Engineer: The target is a NIPSNAP domain-containing protein from Hyphomicrobiales, and the sequence here may be just one domain of it.

Target sequence: MYMRVTTFKVDPARLPELAQRVQDMKRLANVIPGLVSSHVAWRSDGHGTVVGIYESQERATAAVKRIQAMWGVMASLVTEAPRVDAYDVVAPMLAKD

Starting binder, a minibinder of 85 residues: EKFKSSLSSASIEVVFELLERFEEIIRKLEEYSGEDAKFYYAVYELFYRRVEEAESEEELERLAEALRSAIENAKEEYEEAAAAQ

Structure prediction before any mutation:
Amino acid sequence: MYMRVTTFKVDPARLPELAQRVQDMKRLANVIPGLVSSHVAWRSDGHGTVVGIYESQERATAAVKRIQAMWGVMASLVTEAPRVDAYDVVAPMLAKD
Amino acid sequence: EKFKSSLSSASIEVVFELLERFEEIIRKLEEYSGEDAKFYYAVYELFYRRVEEAESEEELERLAEALRSAIENAKEEYEEAAAAQ
């Protein structure tokens, strides 16, 4: 498992638009090979985070161009370049079942 | 439909030319992988909608920049697929 954490910023006045754009991004995320899970969350001040978990680092690396294209579709909404942090150790915190 | 009279026709023509180039490279990628092309066709349709909804020159400029980047990414995927045969 490999994790990518992307932080972003939007104008707080445009948060309803962000919510609409997220629905479009769901379709794109569902066709990224090796993406196991993805969640987006944001605050009322416009700061947000996307957490993507991939099967492997190779899958995550291969997805970079597609992730960049997805952010490209969002370009008019984000106020600065998103920042990416990556983690090569992922430990589940919840029990099975 | 309401015309976007504050937008120059030159700016609109640039983004539509980029959309055409994007579609052309996606078709090339499709010859190697229909699955990979499906992702980029979905991206293409979202860009098209953003261009139609754009209300300012600044939006069109940011979309053009993002389209050029998306075209380069799709071209690199096509070139990687071609080299792997």

Structures and effects alike are computed, scored at the interface of a predicted complex, and no experiment has confirmed any of them. The first design is D36T. Asp36 sits on the binder's helix 3 and forms a salt bridge with the target's Arg66. Does D36T impair binding?

Analyst: No; predicted binding is left about intact, so the parent sequence stays as it is. Thr36 gives up the charge but makes a hydrogen bond to the target's Arg66. One polar contact probably stands in for the other.

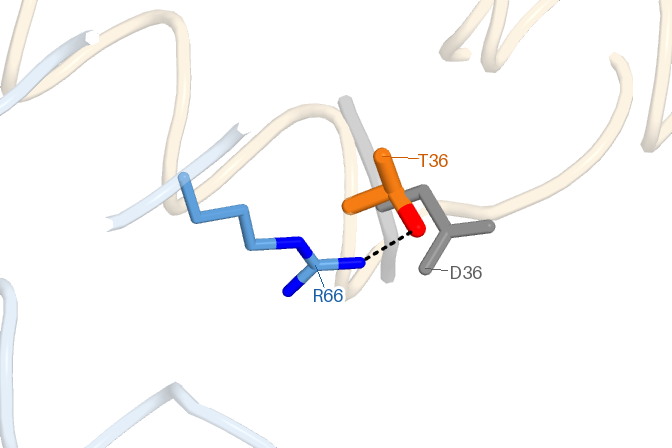
Close-up of D36T, with the old side chain in gray, the new one in orange and the target's Arg66 in blue. The close-ups each come from a single predicted structure, whose polar contacts are dashed; some don't hold up in repeat predictions, and the text doesn't count them.

Engineer: Next, E80D. Glu80 is on helix 4 and forms a salt bridge with the target's Lys65. Good idea or bad idea for binding?

Analyst: Neither, really. Predicted binding holds about steady, and the edit is not kept. Asp80 has the same charge on a shorter side chain, and it makes no lasting contact with the target. Elsewhere, the binder's Glu59 now rests against the target's Ser76. The bridge from position 80 seems to add little.

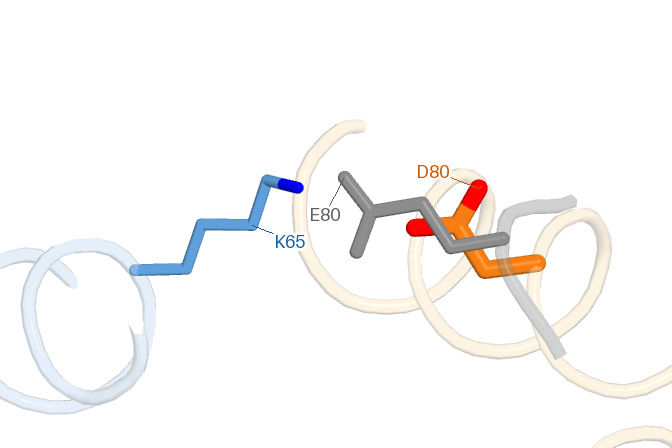
Close-up of E80D, showing the old and new side chains near the target's Lys65.

Engineer: Now R50Q, on helix 3. Arg50 lies against the target's Arg21, a like charge, and also forms a salt bridge with the target's Asp24. Compare the R50Q variant with the parent sequence: which binds more tightly?

Analyst: The R50Q variant, by prediction, and it becomes the new parent sequence. Gln50 still lies against the target's Arg21, and it hydrogen-bonds to Ser76 and to the backbone of Val73 on the target. The binder's Glu45 also gains a salt bridge with the target's Arg27, while Glu77 loses its bridge to the target's Arg66. A likely reason is that a neutral side chain removes the repulsion from Arg21 and can still hydrogen-bond.

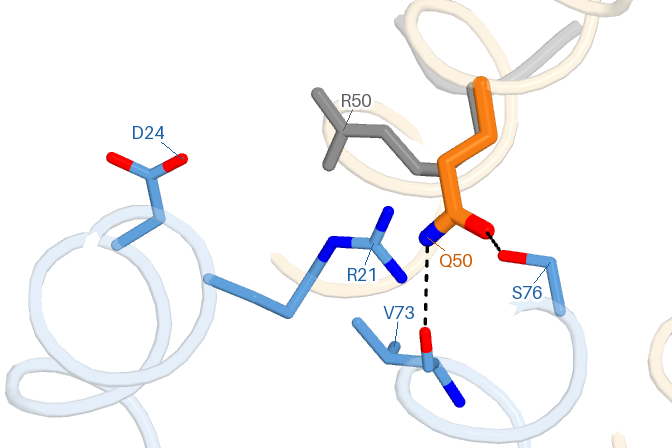
Close-up of R50Q, with the target's Arg21, Asp24, Val73 and Ser76.

Engineer: One turn back on helix 3 is Arg49, which in this parent sequence forms a salt bridge with the target's Asp24. Verdict on R49S?

Analyst: Neutral, as far as the model can tell, so Arg49 stays. Ser49 is short and uncharged, and it has no lasting contact with the target. The binder's Glu77 regains its salt bridge with the target's Arg66, which may make up for the lost one.

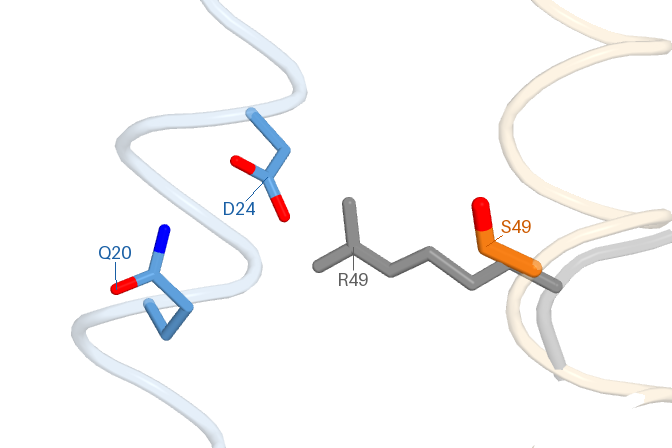
Close-up of R49S, with the target's Gln20 and Asp24.

Engineer: Three edits together on helix 4: A66Q + E77D + E80V. Ala66 packs against the target's Gly72, Glu77 lies along the target's Lys65, and Glu80 forms a salt bridge with that same lysine. Identify the impact on binding strength.

Analyst: Predicted binding strength decreases, and the parent sequence is kept. Gln66 now touches the target's Gly72 and Ala75, Asp77 forms a salt bridge with Lys65, and Val80 makes no lasting contact. The binder's Arg62 also packs against the target's Ser76. The contacts don't explain the drop, and nothing here separates the three edits.

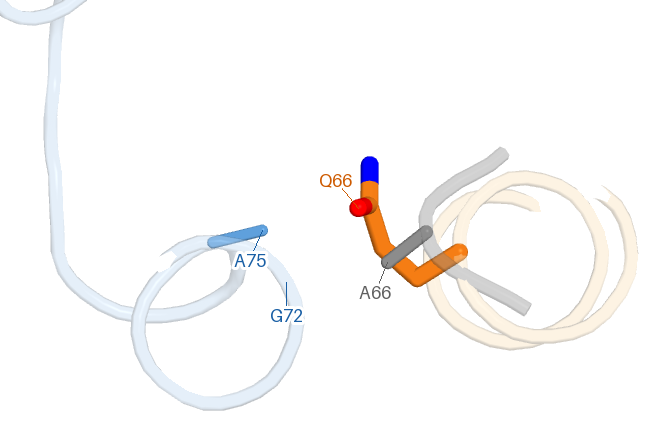
Close-up of A66Q, one of three edits in this design, with the target's Gly72 and Ala75.

Engineer: F39A, on helix 3. Phe39 sits among the target's Leu28, Val31, Arg66, Ala69 and Met70. Which way does predicted binding move?

Analyst: Sharply downward, so Phe39 stays. With Ala39 the model no longer places the binder with any confidence, which leaves no new contacts to read. The likely reason is size: alanine is far too small to fill the space of a phenyl ring among those nonpolar neighbors.

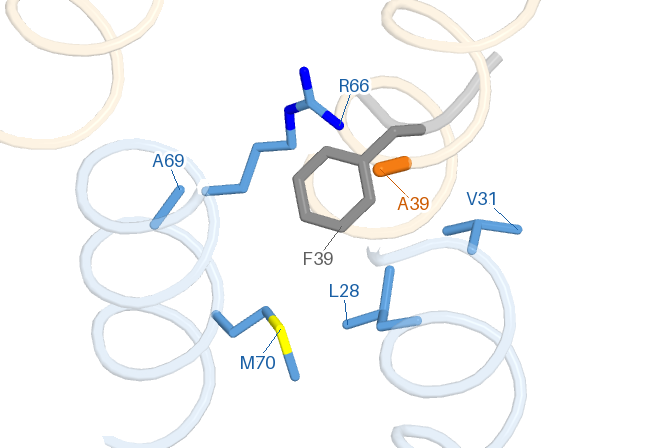
Close-up of F39A, with the target's Leu28, Val31, Arg66, Ala69 and Met70.

Engineer: N73K, on helix 4. Asn73 lies against the target's Lys65 and hydrogen-bonds to the target's Gln68. Does the edit impair binding?

Analyst: No; predicted binding is about unchanged, and Asn73 is retained. Lys73 rests against both the target's Lys65 and Gln68. The binder's Glu76 loses its salt bridge with Lys65, while Arg62 packs on the target's Ser76. Lysine's longer chain probably keeps enough contact to offset placing a positive charge beside Lys65.

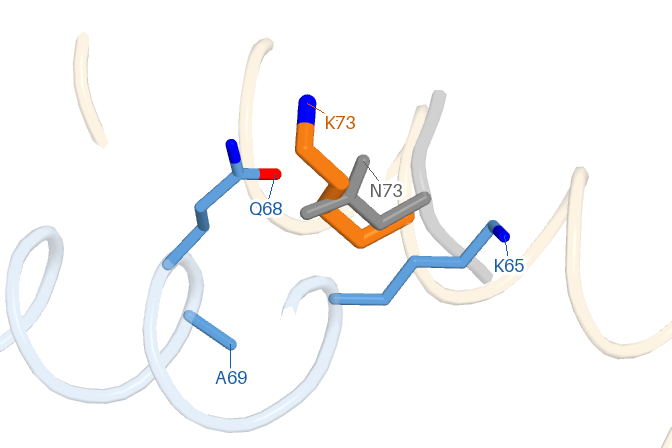
Close-up of N73K, with the target's Lys65, Gln68 and Ala69.

Engineer: F47W, on helix 3. Phe47 packs against the target's Gly72 and Val73. Good idea or bad idea?

Analyst: Bad idea; predicted binding falls a long way, and Phe47 stays. Trp47 touches the same two target residues, so the contacts alone don't explain the loss. Tryptophan is larger, and perhaps this spot lacks room for it.

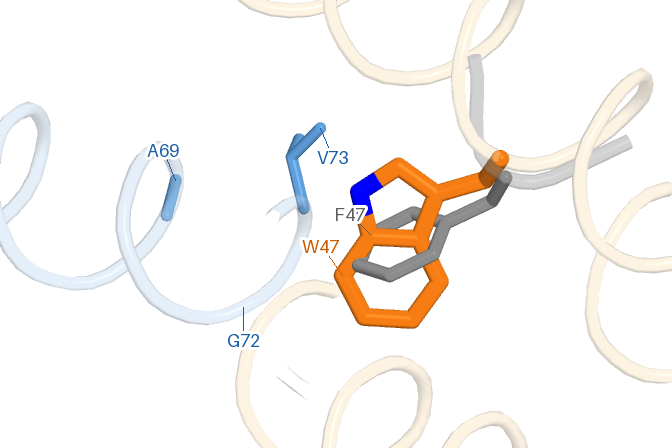
Close-up of F47W, with the target's Ala69, Gly72 and Val73.

Engineer: Another triple on helix 4: A66G + E76G + Y78L. Ala66 packs on the target's Gly72, Glu76 forms a salt bridge with the target's Lys65, and Tyr78 has no lasting contact with the target. Which is predicted to bind more tightly, this variant or the parent sequence?

Analyst: The variant, and all three edits carry forward. Gly66 makes only light contact with the target's Gly72 and Ala75, Gly76 hardly meets Lys65, and Leu78 still has no lasting contact. The binder's Arg62 now packs on the target's Ser76, while Phe39 no longer packs on Ala69. With fewer direct contacts at the edited positions, the gain is not explained, and no single edit can claim it.

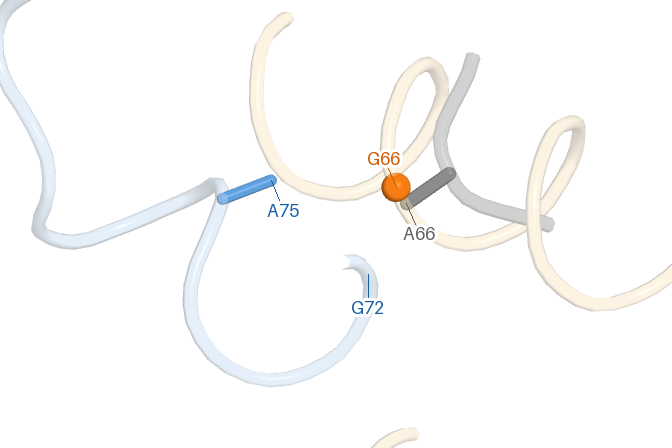
Close-up of A66G, one of three edits in this design, with the target's Gly72 and Ala75.

Engineer: S69M, also on helix 4. Ser69 has only a slight contact with the target's Gln68. Verdict?

Analyst: Beneficial, by prediction, and Met69 joins the parent sequence. It packs against the target's Gln68, Trp71 and Gly72. The likely reason is that a long nonpolar side chain covers surface, including a tryptophan, that serine is too small to reach.

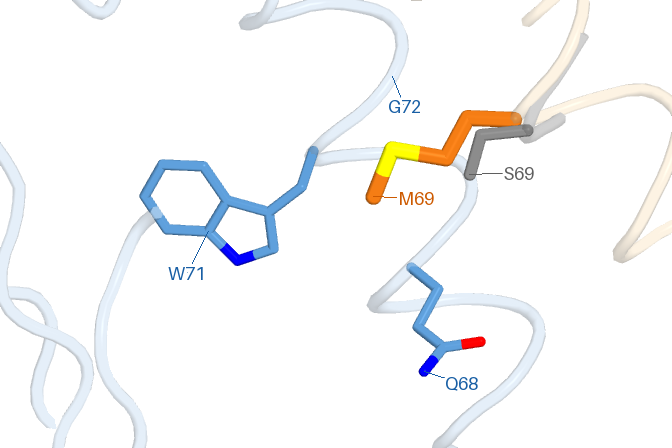
Close-up of S69M, with the target's Gln68, Trp71 and Gly72.

Engineer: R62K, on helix 4. Arg62 packs on the target's Ser76 and hydrogen-bonds to its backbone, though it also sits near the target's Arg14, a like charge. What is the impact on binding strength?

Analyst: Predicted binding strength is about unaffected, and Arg62 is kept. Lys62 still packs on the target's Ser76 and stays near Arg14, but its hydrogen bond now goes to the backbone of the target's Val78. The charge is the same and the contacts are similar, which fits the flat result.

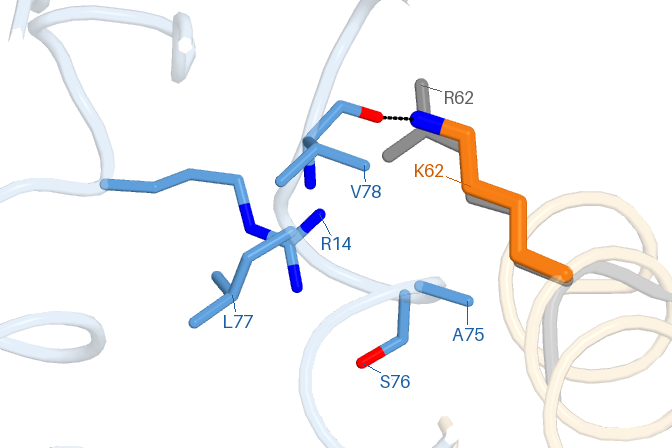
Close-up of R62K, with the target's Arg14, Ala75, Ser76, Leu77 and Val78.

Engineer: V43A, on helix 3. Val43 packs against the target's Leu28. Any directional change in binding?

Analyst: No clear one in the prediction, so Val43 remains. Ala43 still touches the target's Leu28. Around it, the binder's Phe39 packs on the target's Ala69, Ala42 on Arg27 and Glu77 on Arg66. Those added contacts may compensate for the smaller side chain.

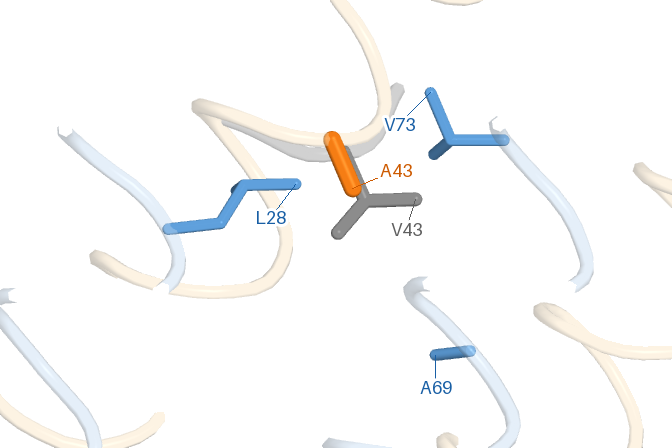
Close-up of V43A, with the target's Leu28, Ala69 and Val73.

Engineer: Q85A, at the binder's last residue, in a loop. Gln85 has no lasting contact with the target. Does the edit impair binding?

Analyst: No; binding is predicted to stay about the same, and the parent sequence is unchanged. Ala85 makes no lasting contact either, so the edit probably has little to act on.

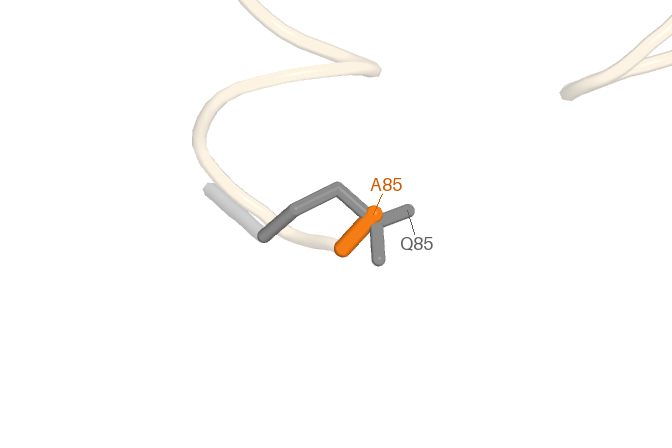
Close-up of Q85A, where no target residue is close enough to be drawn.

Engineer: Y40Q, on helix 3. Tyr40 packs against the target's Ala69. Good idea or bad idea?

Analyst: Bad idea; predicted binding drops steeply, and Tyr40 stays. Gln40 has little contact with the target's Ala69. Nearby, Met69 of the binder loses the target's Trp71, Ala70 loses Ala69, and Arg62 loses its hydrogen bond to the Ser76 backbone. Gln50 does gain a hydrogen bond to the target's Arg21. Glutamine lacks the aromatic ring, which probably helps hold this part of the interface together.

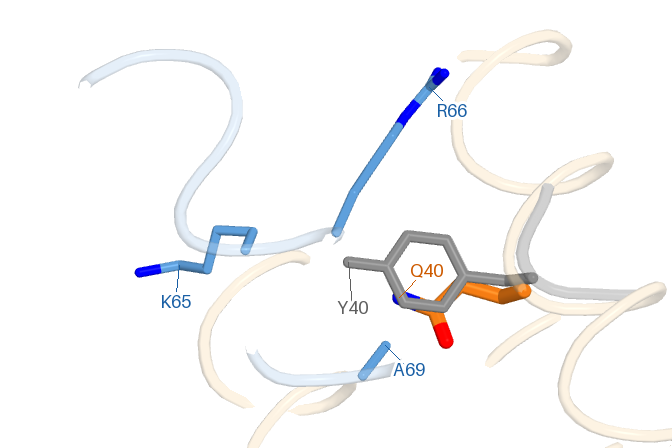
Close-up of Y40Q, with the target's Lys65, Arg66 and Ala69.

Engineer: E13D + R21K + R62K. The binder's Glu13 and Arg21, both on helix 2, have no lasting contact with the target. Arg62 has the same contacts as before: Ser76, its backbone, and nearby Arg14. Which is predicted to bind more tightly, the variant or the parent sequence?

Analyst: Neither; they look about equivalent, and none of the three is adopted. Asp13 and Lys21 remain without target contacts, and Lys62 again shifts its hydrogen bond to the backbone of the target's Val78. Each edit keeps its charge, which fits the small effect.

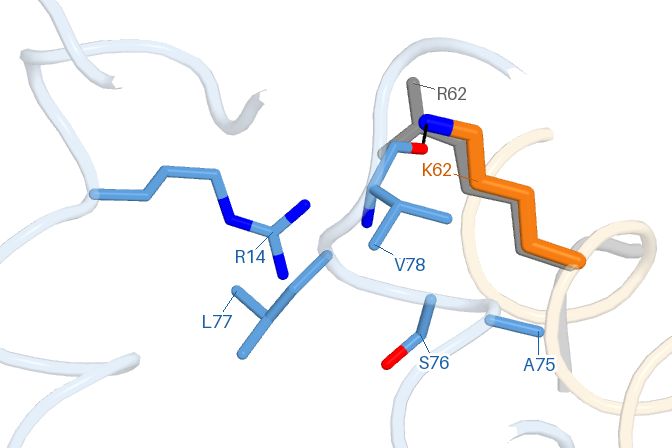
Close-up of R62K, one of three edits in this design, with the target's Arg14, Ala75, Ser76, Leu77 and Val78.

Engineer: A10E, on helix 2. Ala10 has no lasting contact with the target. Verdict?

Analyst: Neutral, by prediction, and Ala10 stays. Glu10 doesn't reach the target either. The binder's Arg62 moves away from the target's Arg14 and loses its hydrogen bond to the Ser76 backbone. Those two changes may roughly cancel.

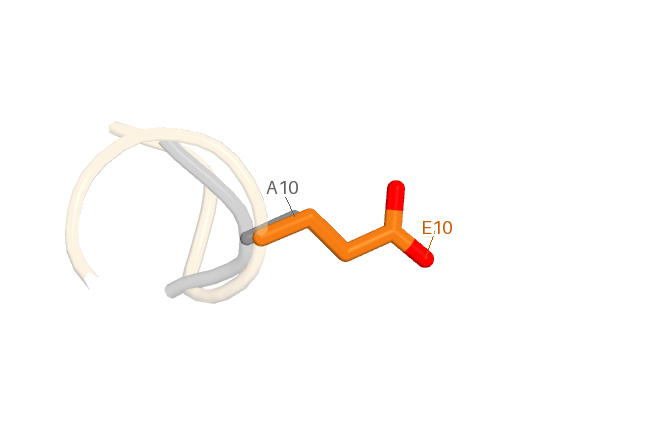
Close-up of A10E, where no target residue is close enough to be drawn.

Engineer: Which design is the overall best, then?

Analyst: The parent sequence as it now stands, carrying R50Q + A66G + E76G + Y78L + S69M. It is predicted to bind far better than the starting binder, and the model is confident of its interface.

Final binder: EKFKSSLSSASIEVVFELLERFEEIIRKLEEYSGEDAKFYYAVYELFYRQVEEAESEEELERLAEGLRMAIENAKGELEEAAAAQ

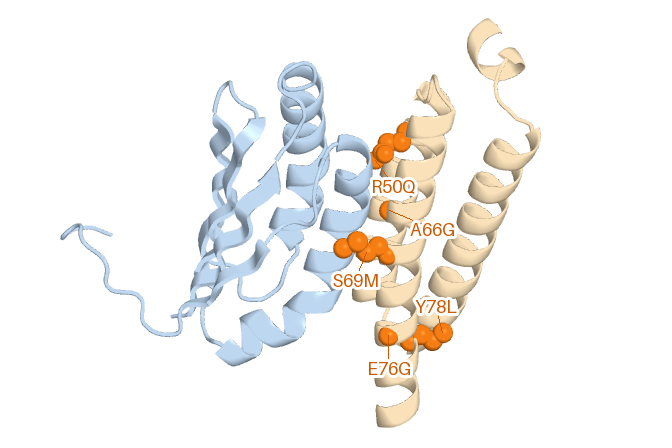
The whole final complex, with the target in pale blue, the binder in pale orange and the side chains that differ from the start as orange spheres.

Engineer: What does this target want from a binder?

Analyst: The predictions favor an aromatic, nonpolar core on helix 3. Position 39 needs a large side chain such as phenylalanine among the target's Leu28, Val31 and Met70, and alanine there is costly. Position 47 favors phenylalanine over the bulkier tryptophan, and position 40 favors tyrosine over glutamine. Position 43 is more forgiving, since alanine does about as well as valine.

Around that core, position 50 favors a neutral, polar glutamine over an arginine facing the target's Arg21. On helix 4, position 69 favors a long nonpolar side chain that can cover the target's Trp71. Glycine at 66 and 76 comes with a gain, and glutamine at 66 with a loss, but each result involves several edits, so a preference for small residues there is only a possibility.

Single charged contacts look replaceable: D36T, R49S and E80D each change little. What the predictions advise against is shrinking Phe39, enlarging Phe47, replacing Tyr40 with a polar chain, or pointing a positive charge at the target's Arg21 from position 50.